# Shaping a minibinder against a sulfhydryl oxidase

Our target is a sulfhydryl oxidase, an enzyme that forms disulfide bonds.

Target sequence: MHSGCPLNRRELGRASWAFLHTMAAFYPEEATPEKQKEMEEFMWTFASVYPCGYCGDTTWQEMMRHPPQVKTRSEFTQWMCELHNEVNDRLGKEQFDCSKVEERWRTGPPDGSCK

The site is mostly helical. It offers the aromatic rings of Trp44 and Trp60, the nonpolar Met64 and Pro67, and charged residues such as Lys37, Glu40, Glu41 and Asp57.

We start from this 75-residue minibinder: MRRKMTDAELIRYFRPVRTPRELIRAILEWLEEEADPDDPAVRRLIAEAREELAEGAQHLSPEFSQAFLEVVERQ

Structure prediction before any mutation:
């Protein structure tokens, strides 16, 4: 915790998405059936217990429309990005370019400035 | 007069479900008890849910989920 105060809804959402995107970016390139089961169950449980009313409800609804895709890292990172963009669309926020998820969440810019 | 389930009702009824298997079971229960039994899509979804649960369902397929949401929309 950076400020000593509890996170508000926006700060919690930002932290939660950062975690989820990072988790997806480090998913196995091709997941075993056991890992696929584990991750799908995690995503549904996460959506079920998320403590924000509107944000959690919106995310859960979008997961019903587009259930988790967990066979490969490529599928999971794309699915996560599209989920986030759908939630952003409902909130009137800008869209992220899903072709850039690996750069954004795993490798950093090609020029190496984040190393 | 029939009314479709609202988004709020859908969330209240189904969001507490924690696993894909539990979600499919909750959907099956709703289809059996609340949905229109004369809708061919309802009958198909019931059969699919029963088969998935019998096979140890661990995933919620996009096709099953989308078909269910379409049924909810027209109730």
């Amino acid at each position: 915790m950076h400020s000593g105060c509890p996170l508000n809804r926006r700060e919690l959402g930002r932290a939660s998405w950062a975690f989820l995107h990072t988790m997806a970016a480090f998913y196995p390139e091709e997941a075993t059936p056991e890992k696929q089961k584990e991750m799908e169950e995690f995503m549904w449980t996460f959506a079920s217990v998320y403590p924000c009313g509107y944000c959690g409800d919106t995310t859960w609804q979008e997961m019903m429309r587009h259930p988790p895709q967990v066979k490969t890292r490529s599928e999971f990172t794309q699915w996560m990005c599209e989920l986030h963009n759908e939630v952003n669309d409902r909130l009137g926020k800008e869209q992220f370019d899903c072709s850039k998820v690996e750069e954004r969440w795993r490798t950093g810019p090609p020029d190496g400035s984040c190393k | 007069m029939r009314r479709k389930m609202t988004d709020a009702e859908l969330i209240r009824y189904f969001r507490p479900v924690r696993t894909p298997r539990e979600l499919i079971r909750a959907i099956l229960e709703w289809l059996e008890e609340e949905a229109d039994p004369d809708d061919p899509a309802v009958r198909r979804l019931i059969a699919e849910a029963r088969e998935e649960l019998a096979e140890g369902a661990q995933h919620l397929s996009p096709e099953f989920s989308q078909a269910f949401l379409e049924v909810v929309e027209r109730q």

Every structure and verdict here reflects how a prediction model sees the interface, and none comes from an experiment. Substitutions are always in the binder, and we compare each mutant with the current lead, initially the starting design.

## 1. Positions 18 and 68

We begin with arginine 18 to lysine and phenylalanine 68 to glutamine. The backbone of Arg18, in a loop, hydrogen-bonds to the target's Thr45, while Phe68, in helix 4, rests against the target's Met64.

The mutant is inferior by the score, and the model cannot place it reliably. Losing a nonpolar partner for methionine may hurt, but we cannot separate the two substitutions.

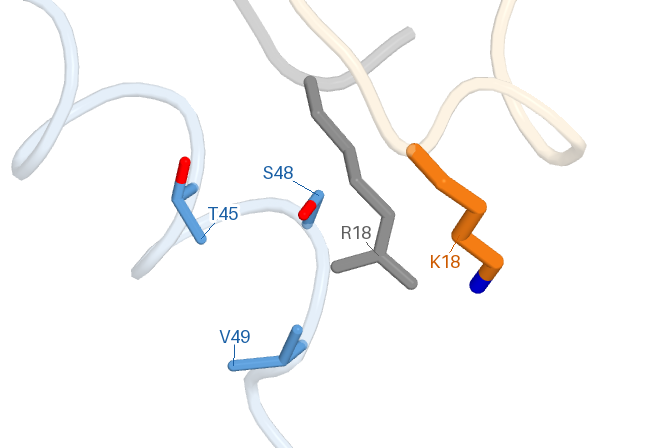
Arginine 18 to lysine near the target's Thr45, Ser48 and Val49, with the old side chain gray, the new one orange and target residues blue. Throughout, dashed lines are the polar contacts of just the one model drawn; the text goes by what most predictions agree on, which may be fewer bonds.

## 2. Positions 57 and 60

Next come alanine 57 to glycine and leucine 60 to isoleucine, both in a loop. Ala57 has no consistent partner. Leu60 touches the target's Trp44 and Pro67, and its backbone hydrogen-bonds to Glu40.

The pair is predicted to be beneficial and becomes the current lead. Ile60 keeps only Trp44, and Gly57 makes no lasting contact. Elsewhere, the binder's Leu23 reaches the target's Trp60 and its Val17 backbone bonds to Ser48, while its Pro20 and Pro62 lose contacts. The binder may be settling differently, through either substitution or both.

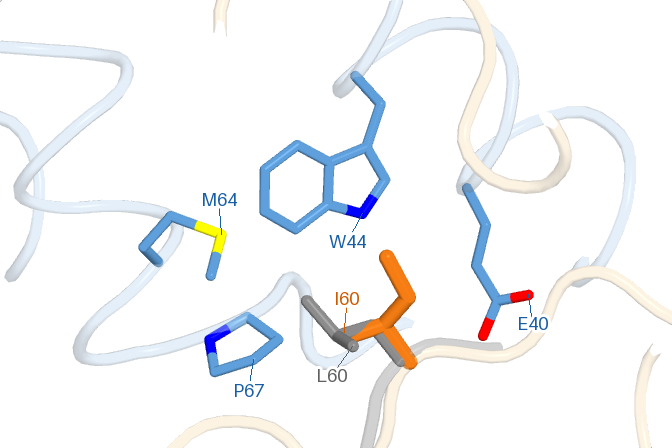
Leucine 60 to isoleucine beside the target's Glu40, Trp44, Met64 and Pro67.

## 3. Position 65

Now take serine 65 to isoleucine. This helix 4 serine hydrogen-bonds to the backbone of the target's Met64 and lies against Pro67.

By the model, the mutant is much less likely to bind, and its placement is uncertain. Isoleucine has no hydroxyl to make that bond, and its branched side chain probably crowds the spot.

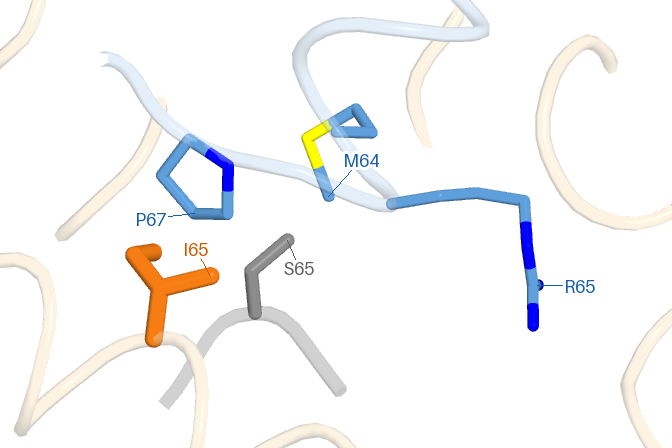
Serine 65 to isoleucine near the target's Met64, Arg65 and Pro67.

## 4. Position 23

Consider leucine 23 to valine, in helix 2. The leucine spans the target's Trp44 and Trp60.

The substitution is predicted to be strongly deleterious. Valine reaches only Trp44. Helix 1 also shifts its contacts, gaining a salt bridge from Arg12 to the target's Asp57 but losing hydrogen bonds to the target's Gln61 and Tyr50. The shorter side chain likely underfills the space by the tryptophans.

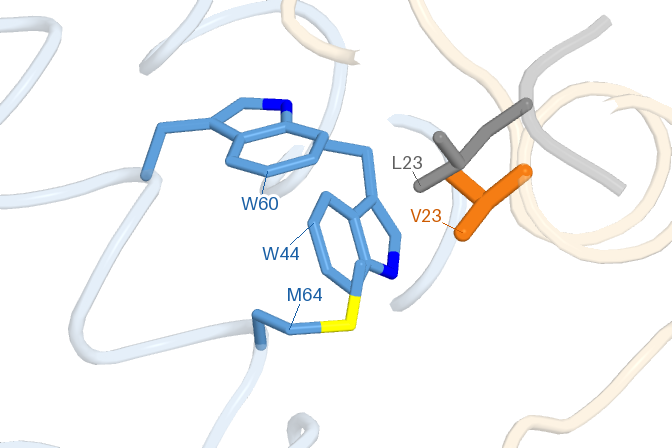
Leucine 23 to valine with the target's Trp44, Trp60 and Met64.

## 5. Positions 10 and 59

Here we combine leucine 10 to serine with histidine 59 to tyrosine. Leu10, in helix 1, grazes the target's Trp60; His59, in a loop, hydrogen-bonds to the target's Glu40.

The result is far inferior by the score, with no dependable docking. Tyrosine may be too long to preserve that bond, or serine too polar for its surroundings.

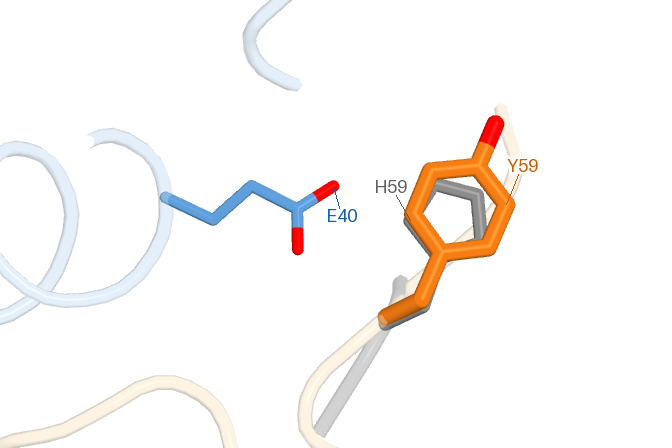
Histidine 59 to tyrosine near the target's Glu40, overlaid on the current lead's pose.

## 6. Positions 14 and 18

This mutant carries phenylalanine 14 to tyrosine and arginine 18 to lysine. Phe14, in helix 1, leans on the target's Trp60. Arg18 touches the target's Val49 and bonds through its backbone to Thr45.

The model finds binding far less likely and settles on no clear arrangement. Tyrosine might bury an unpaired hydroxyl, though the lysine could also be responsible.

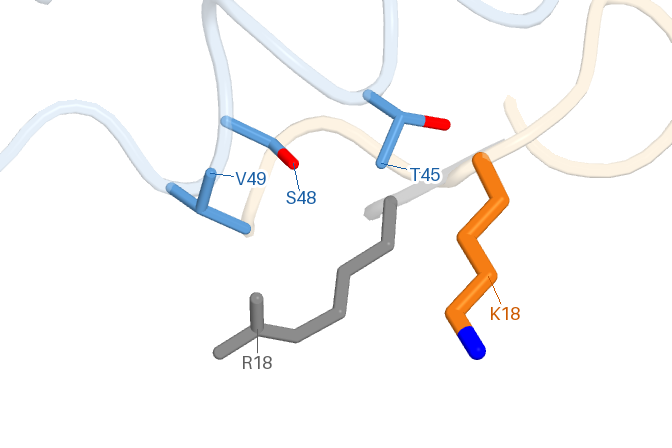
Arginine 18 to lysine alongside the target's Thr45, Ser48 and Val49.

## 7. Position 10

What about leucine 10 to arginine, on its own? The leucine only brushes the target's Trp60.

The prediction is strongly deleterious, and the complex is poorly defined. So faint a contact hardly explains this. Perhaps the leucine supports the binder's own fold, which would also fit the earlier serine mutant.

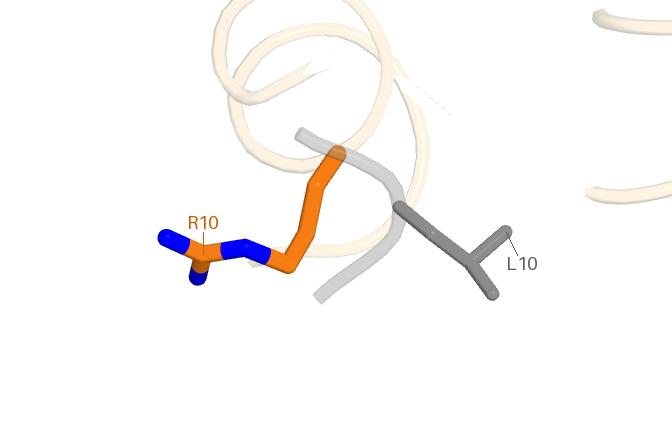
Leucine 10 to arginine, overlaid on the current lead's pose, with no target residue near enough to draw.

## 8. Position 65

We turn to serine 65 to glutamate, again replacing the hydroxyl that bonds to the backbone of the target's Met64.

This mutant is much inferior by the score and cannot be positioned with confidence. Glutamate, like isoleucine, is larger and normally cannot donate a hydrogen bond. Together they suggest that a small donor suits this position.

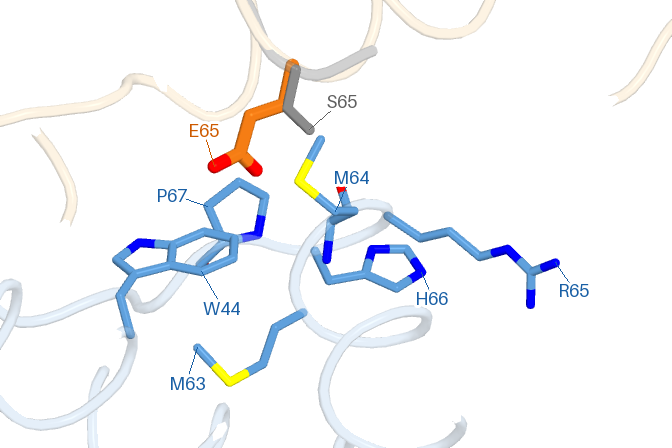
Serine 65 to glutamate, overlaid on the current lead's pose, near the target's Trp44 and Met63 through Pro67.

## 9. Positions 7 and 15

In helix 1, we try aspartate 7 to alanine and arginine 15 to glutamate. Asp7 hydrogen-bonds to the target's Gln61. Arg15 forms a salt bridge with the target's Asp57, bonds to the backbones of Ala47 and Tyr50, and lies against Trp60.

Predicted binding becomes much less likely, and no trustworthy complex emerges. Placing a negative charge beside Asp57 is the natural suspect, although the bond to Gln61 is removed too.

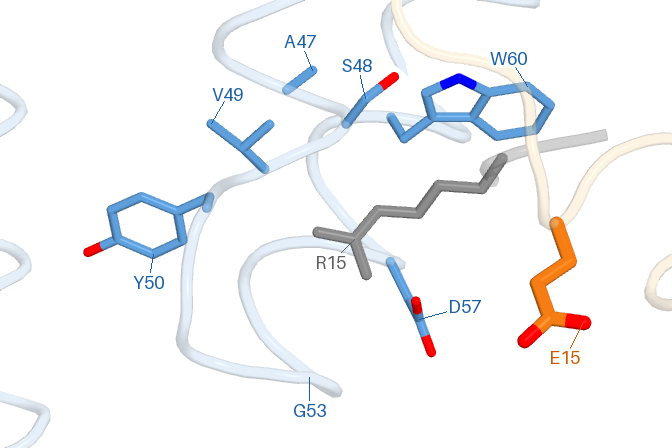
Arginine 15 to glutamate, overlaid on the current lead's pose, among the target's Ala47, Tyr50, Asp57 and Trp60.

## 10. Positions 14 and 69

Now phenylalanine 14 to tyrosine accompanies leucine 69 to phenylalanine. Phe14 meets the target's Trp60, and Leu69, in helix 4, meets the target's Met64 and Arg65.

The combination is predicted to be highly deleterious, leaving the binding mode unresolved. Both add bulk where the fit may already be snug. Tyr14 has now appeared in two losing mutants, but never alone.

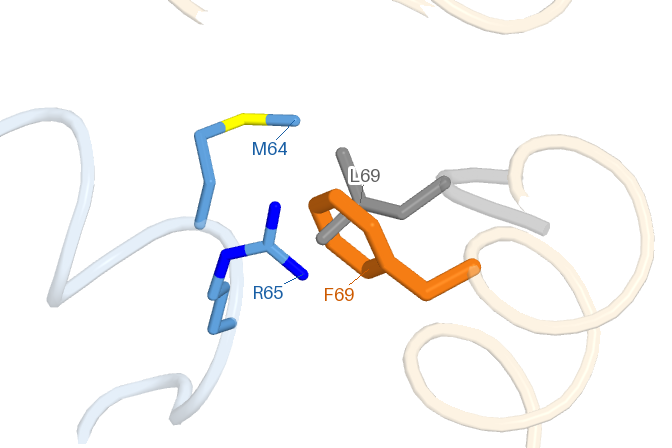
Leucine 69 to phenylalanine beside the target's Met64 and Arg65.

## 11. Positions 7 and 11

Our next pair is aspartate 7 to glutamate and isoleucine 11 to alanine. Asp7 bonds to the target's Gln61, while Ile11, a helical turn away, nestles against the target's Asp57, Trp60 and Gln61.

By the score, this is far inferior, and the docking is unreliable. Alanine plausibly leaves a hollow, and the longer acid may miss its partner.

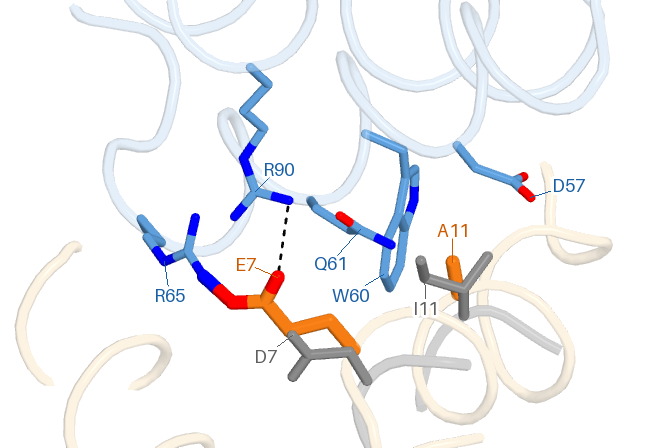
Isoleucine 11 to alanine and aspartate 7 to glutamate near the target's Asp57, Trp60 and Gln61.

## 12. Positions 20 and 27

Helix 2 receives proline 20 to glutamine and isoleucine 27 to proline. Pro20 sits against the target's Glu41 and Trp44; Ile27 just skims the target's Met64.

The model judges binding much less likely and offers no firm placement. Proline suits the start of a helix but tends to break its middle, so the fold itself may suffer.

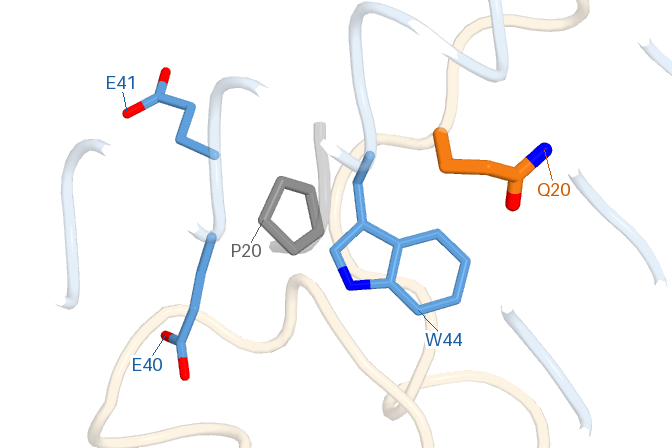
Proline 20 to glutamine, overlaid on the current lead's pose, by the target's Glu40, Glu41 and Trp44.

## 13. Positions 60 and 69

Here are two isomer swaps, isoleucine 60 to leucine and leucine 69 to isoleucine. Ile60 contacts the target's Trp44, and Leu69 the target's Met64 and Arg65.

They are predicted to be strongly deleterious, with no convincing complex. The starting design tolerated Leu60, so suspicion leans toward position 69, where shape may matter as much as hydrophobicity. However, Leu60 now has Gly57 nearby, so the cause remains open.

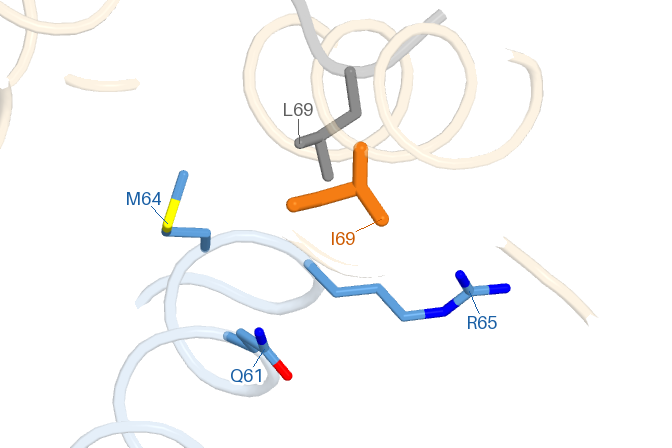
Leucine 69 to isoleucine near the target's Gln61, Met64 and Arg65.

## 14. Positions 18 and 20

We move to arginine 18 to histidine with proline 20 to lysine. Arg18 lies by the target's Thr45 and Val49, and Pro20 by the target's Glu41 and Trp44.

The mutant proves far inferior by the score, its orientation uncertain. Lysine might have paired with Glu41, but it gives up a rigid ring against tryptophan. The histidine's share is unknown.

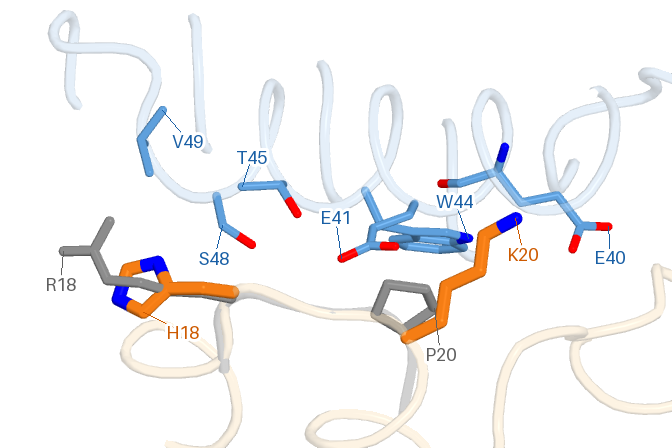
Arginine 18 to histidine and proline 20 to lysine, overlaid on the current lead's pose, near the target's Glu41, Trp44, Thr45 and Val49.

## 15. Positions 11 and 58

Take isoleucine 11 to phenylalanine and glutamine 58 to glutamate. Ile11 fits against the target's Asp57, Trp60 and Gln61. Gln58, in a loop, hydrogen-bonds to the target's Glu41 and the backbone of Lys37.

Binding is much less likely by the model, which finds no secure fit. Glutamate trades an amide donor for a charge that should repel Glu41, and phenylalanine may be too large.

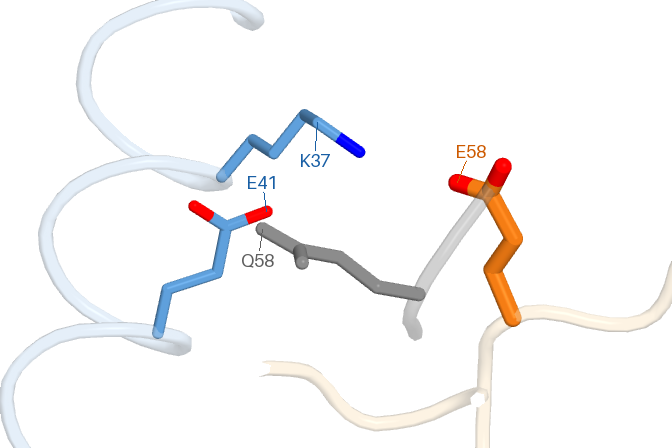
Glutamine 58 to glutamate beside the target's Lys37 and Glu41.

## 16. Positions 19 and 34

Now we have threonine 19 to histidine and glutamate 34 to aspartate. Thr19, in a loop, lightly touches the target's Glu41 and Thr45. Glu34, in helix 2, has no regular partner on the target.

This mutant is superior by the score and takes over as the current lead. His19 rests against Glu41 and hydrogen-bonds to it, while Asp34 stays uninvolved. The binder's Arg18 gains contact with the target's Ser48, although its Val17 loses Ser48 and its Leu23 loses Trp60. The histidine is the likelier cause, but it is not tested alone.

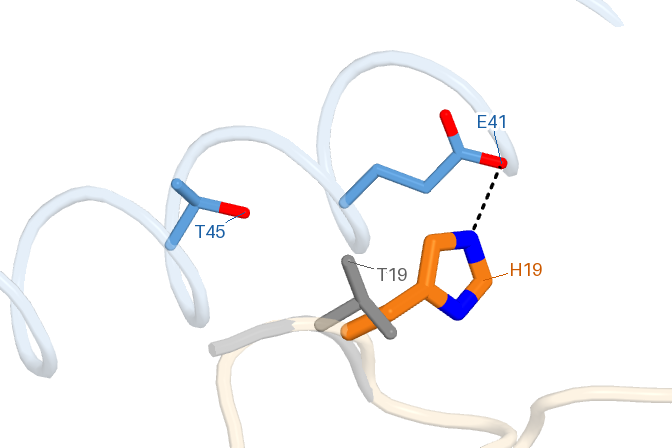
Threonine 19 to histidine near the target's Glu41 and Thr45.

## 17. Position 24

Consider isoleucine 24 to methionine, at a helix 2 position with no sustained target contact.

The substitution is predicted to be highly deleterious. Methionine makes no lasting contact either, so the interface offers no explanation. The binder's internal packing may be disturbed.

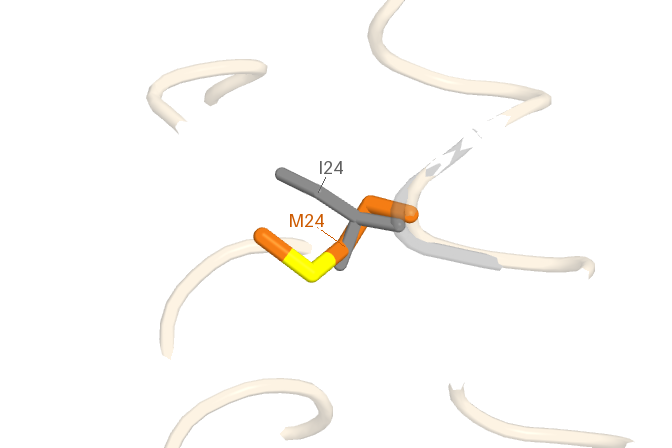
Isoleucine 24 to methionine, with no target residue close enough to show.

## 18. Position 18

We try arginine 18 to glycine. In the current lead, this arginine lies against the target's Ser48 and Val49.

The mutant is far superior by the score and becomes the current lead. Gly18 only grazes the target's Trp44, Thr45 and Ser48, but the binder's Leu23 regains Trp60. Glycine may let the loop turn more easily and bring helix 2 closer. Lysine and histidine, tried only in pairs, would offer no such freedom.

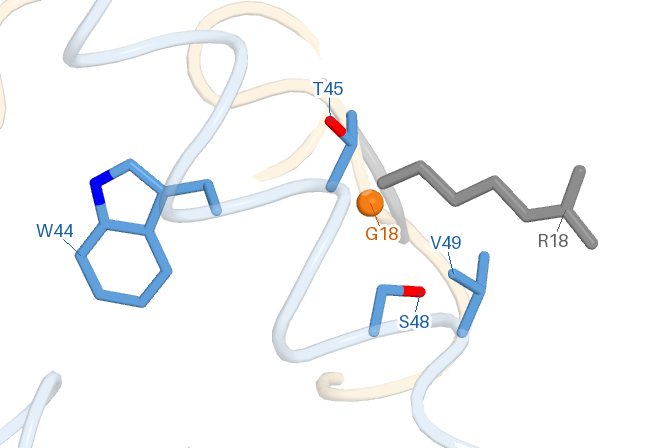
Arginine 18 to glycine near the target's Trp44, Thr45, Ser48 and Val49.

## What this target wants from a binder

That last mutant is the best overall, far superior to the start by the score and with a confidently predicted interface. It carries Gly18, His19, Asp34, Gly57 and Ile60.

Final sequence: MRRKMTDAELIRYFRPVGHPRELIRAILEWLEEDADPDDPAVRRLIAEAREELAEGGQHISPEFSQAFLEVVERQ

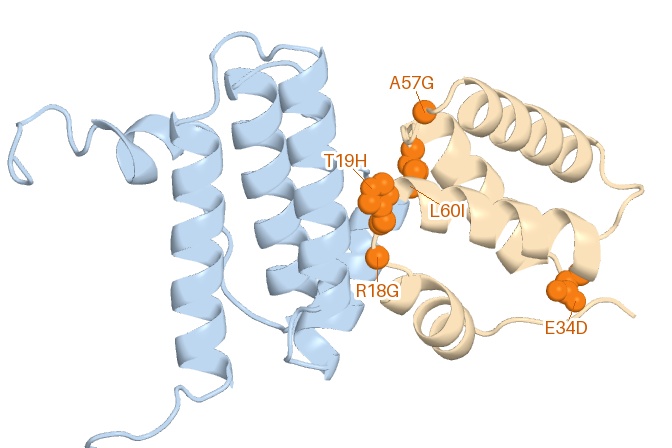
The final complex, with the target pale blue, the binder pale orange and side chains that differ from the start as orange spheres.

The predictions favor well-fitted nonpolar side chains over the target's tryptophans and methionine. The binder's Leu10, Ile11 and Phe14 cover Trp60, its Pro20 and Ile60 cover Trp44, and its Leu23 bridges both. Its Phe68 and Leu69 cover Met64.

Around that patch, they favor matched polar groups: arginine at binder position 15 for the target's Asp57 and nearby backbone, a glutamine amide at 58 and histidine at 19 facing Glu41, histidine at 59 for Glu40, and a small serine at 65 for the Met64 backbone. Position 18 does best as glycine.

They disfavor shortening Leu23, enlarging Ser65, putting a charge at 10, and replacing Ile24 with methionine, even though it lies off the interface. With less certainty, since the evidence comes from paired substitutions, they also argue against acids facing the target's Asp57 or Glu41, proline in the middle of helix 2, and reshaping the nonpolar side chains at binder positions 11, 14, 20, 68 and 69.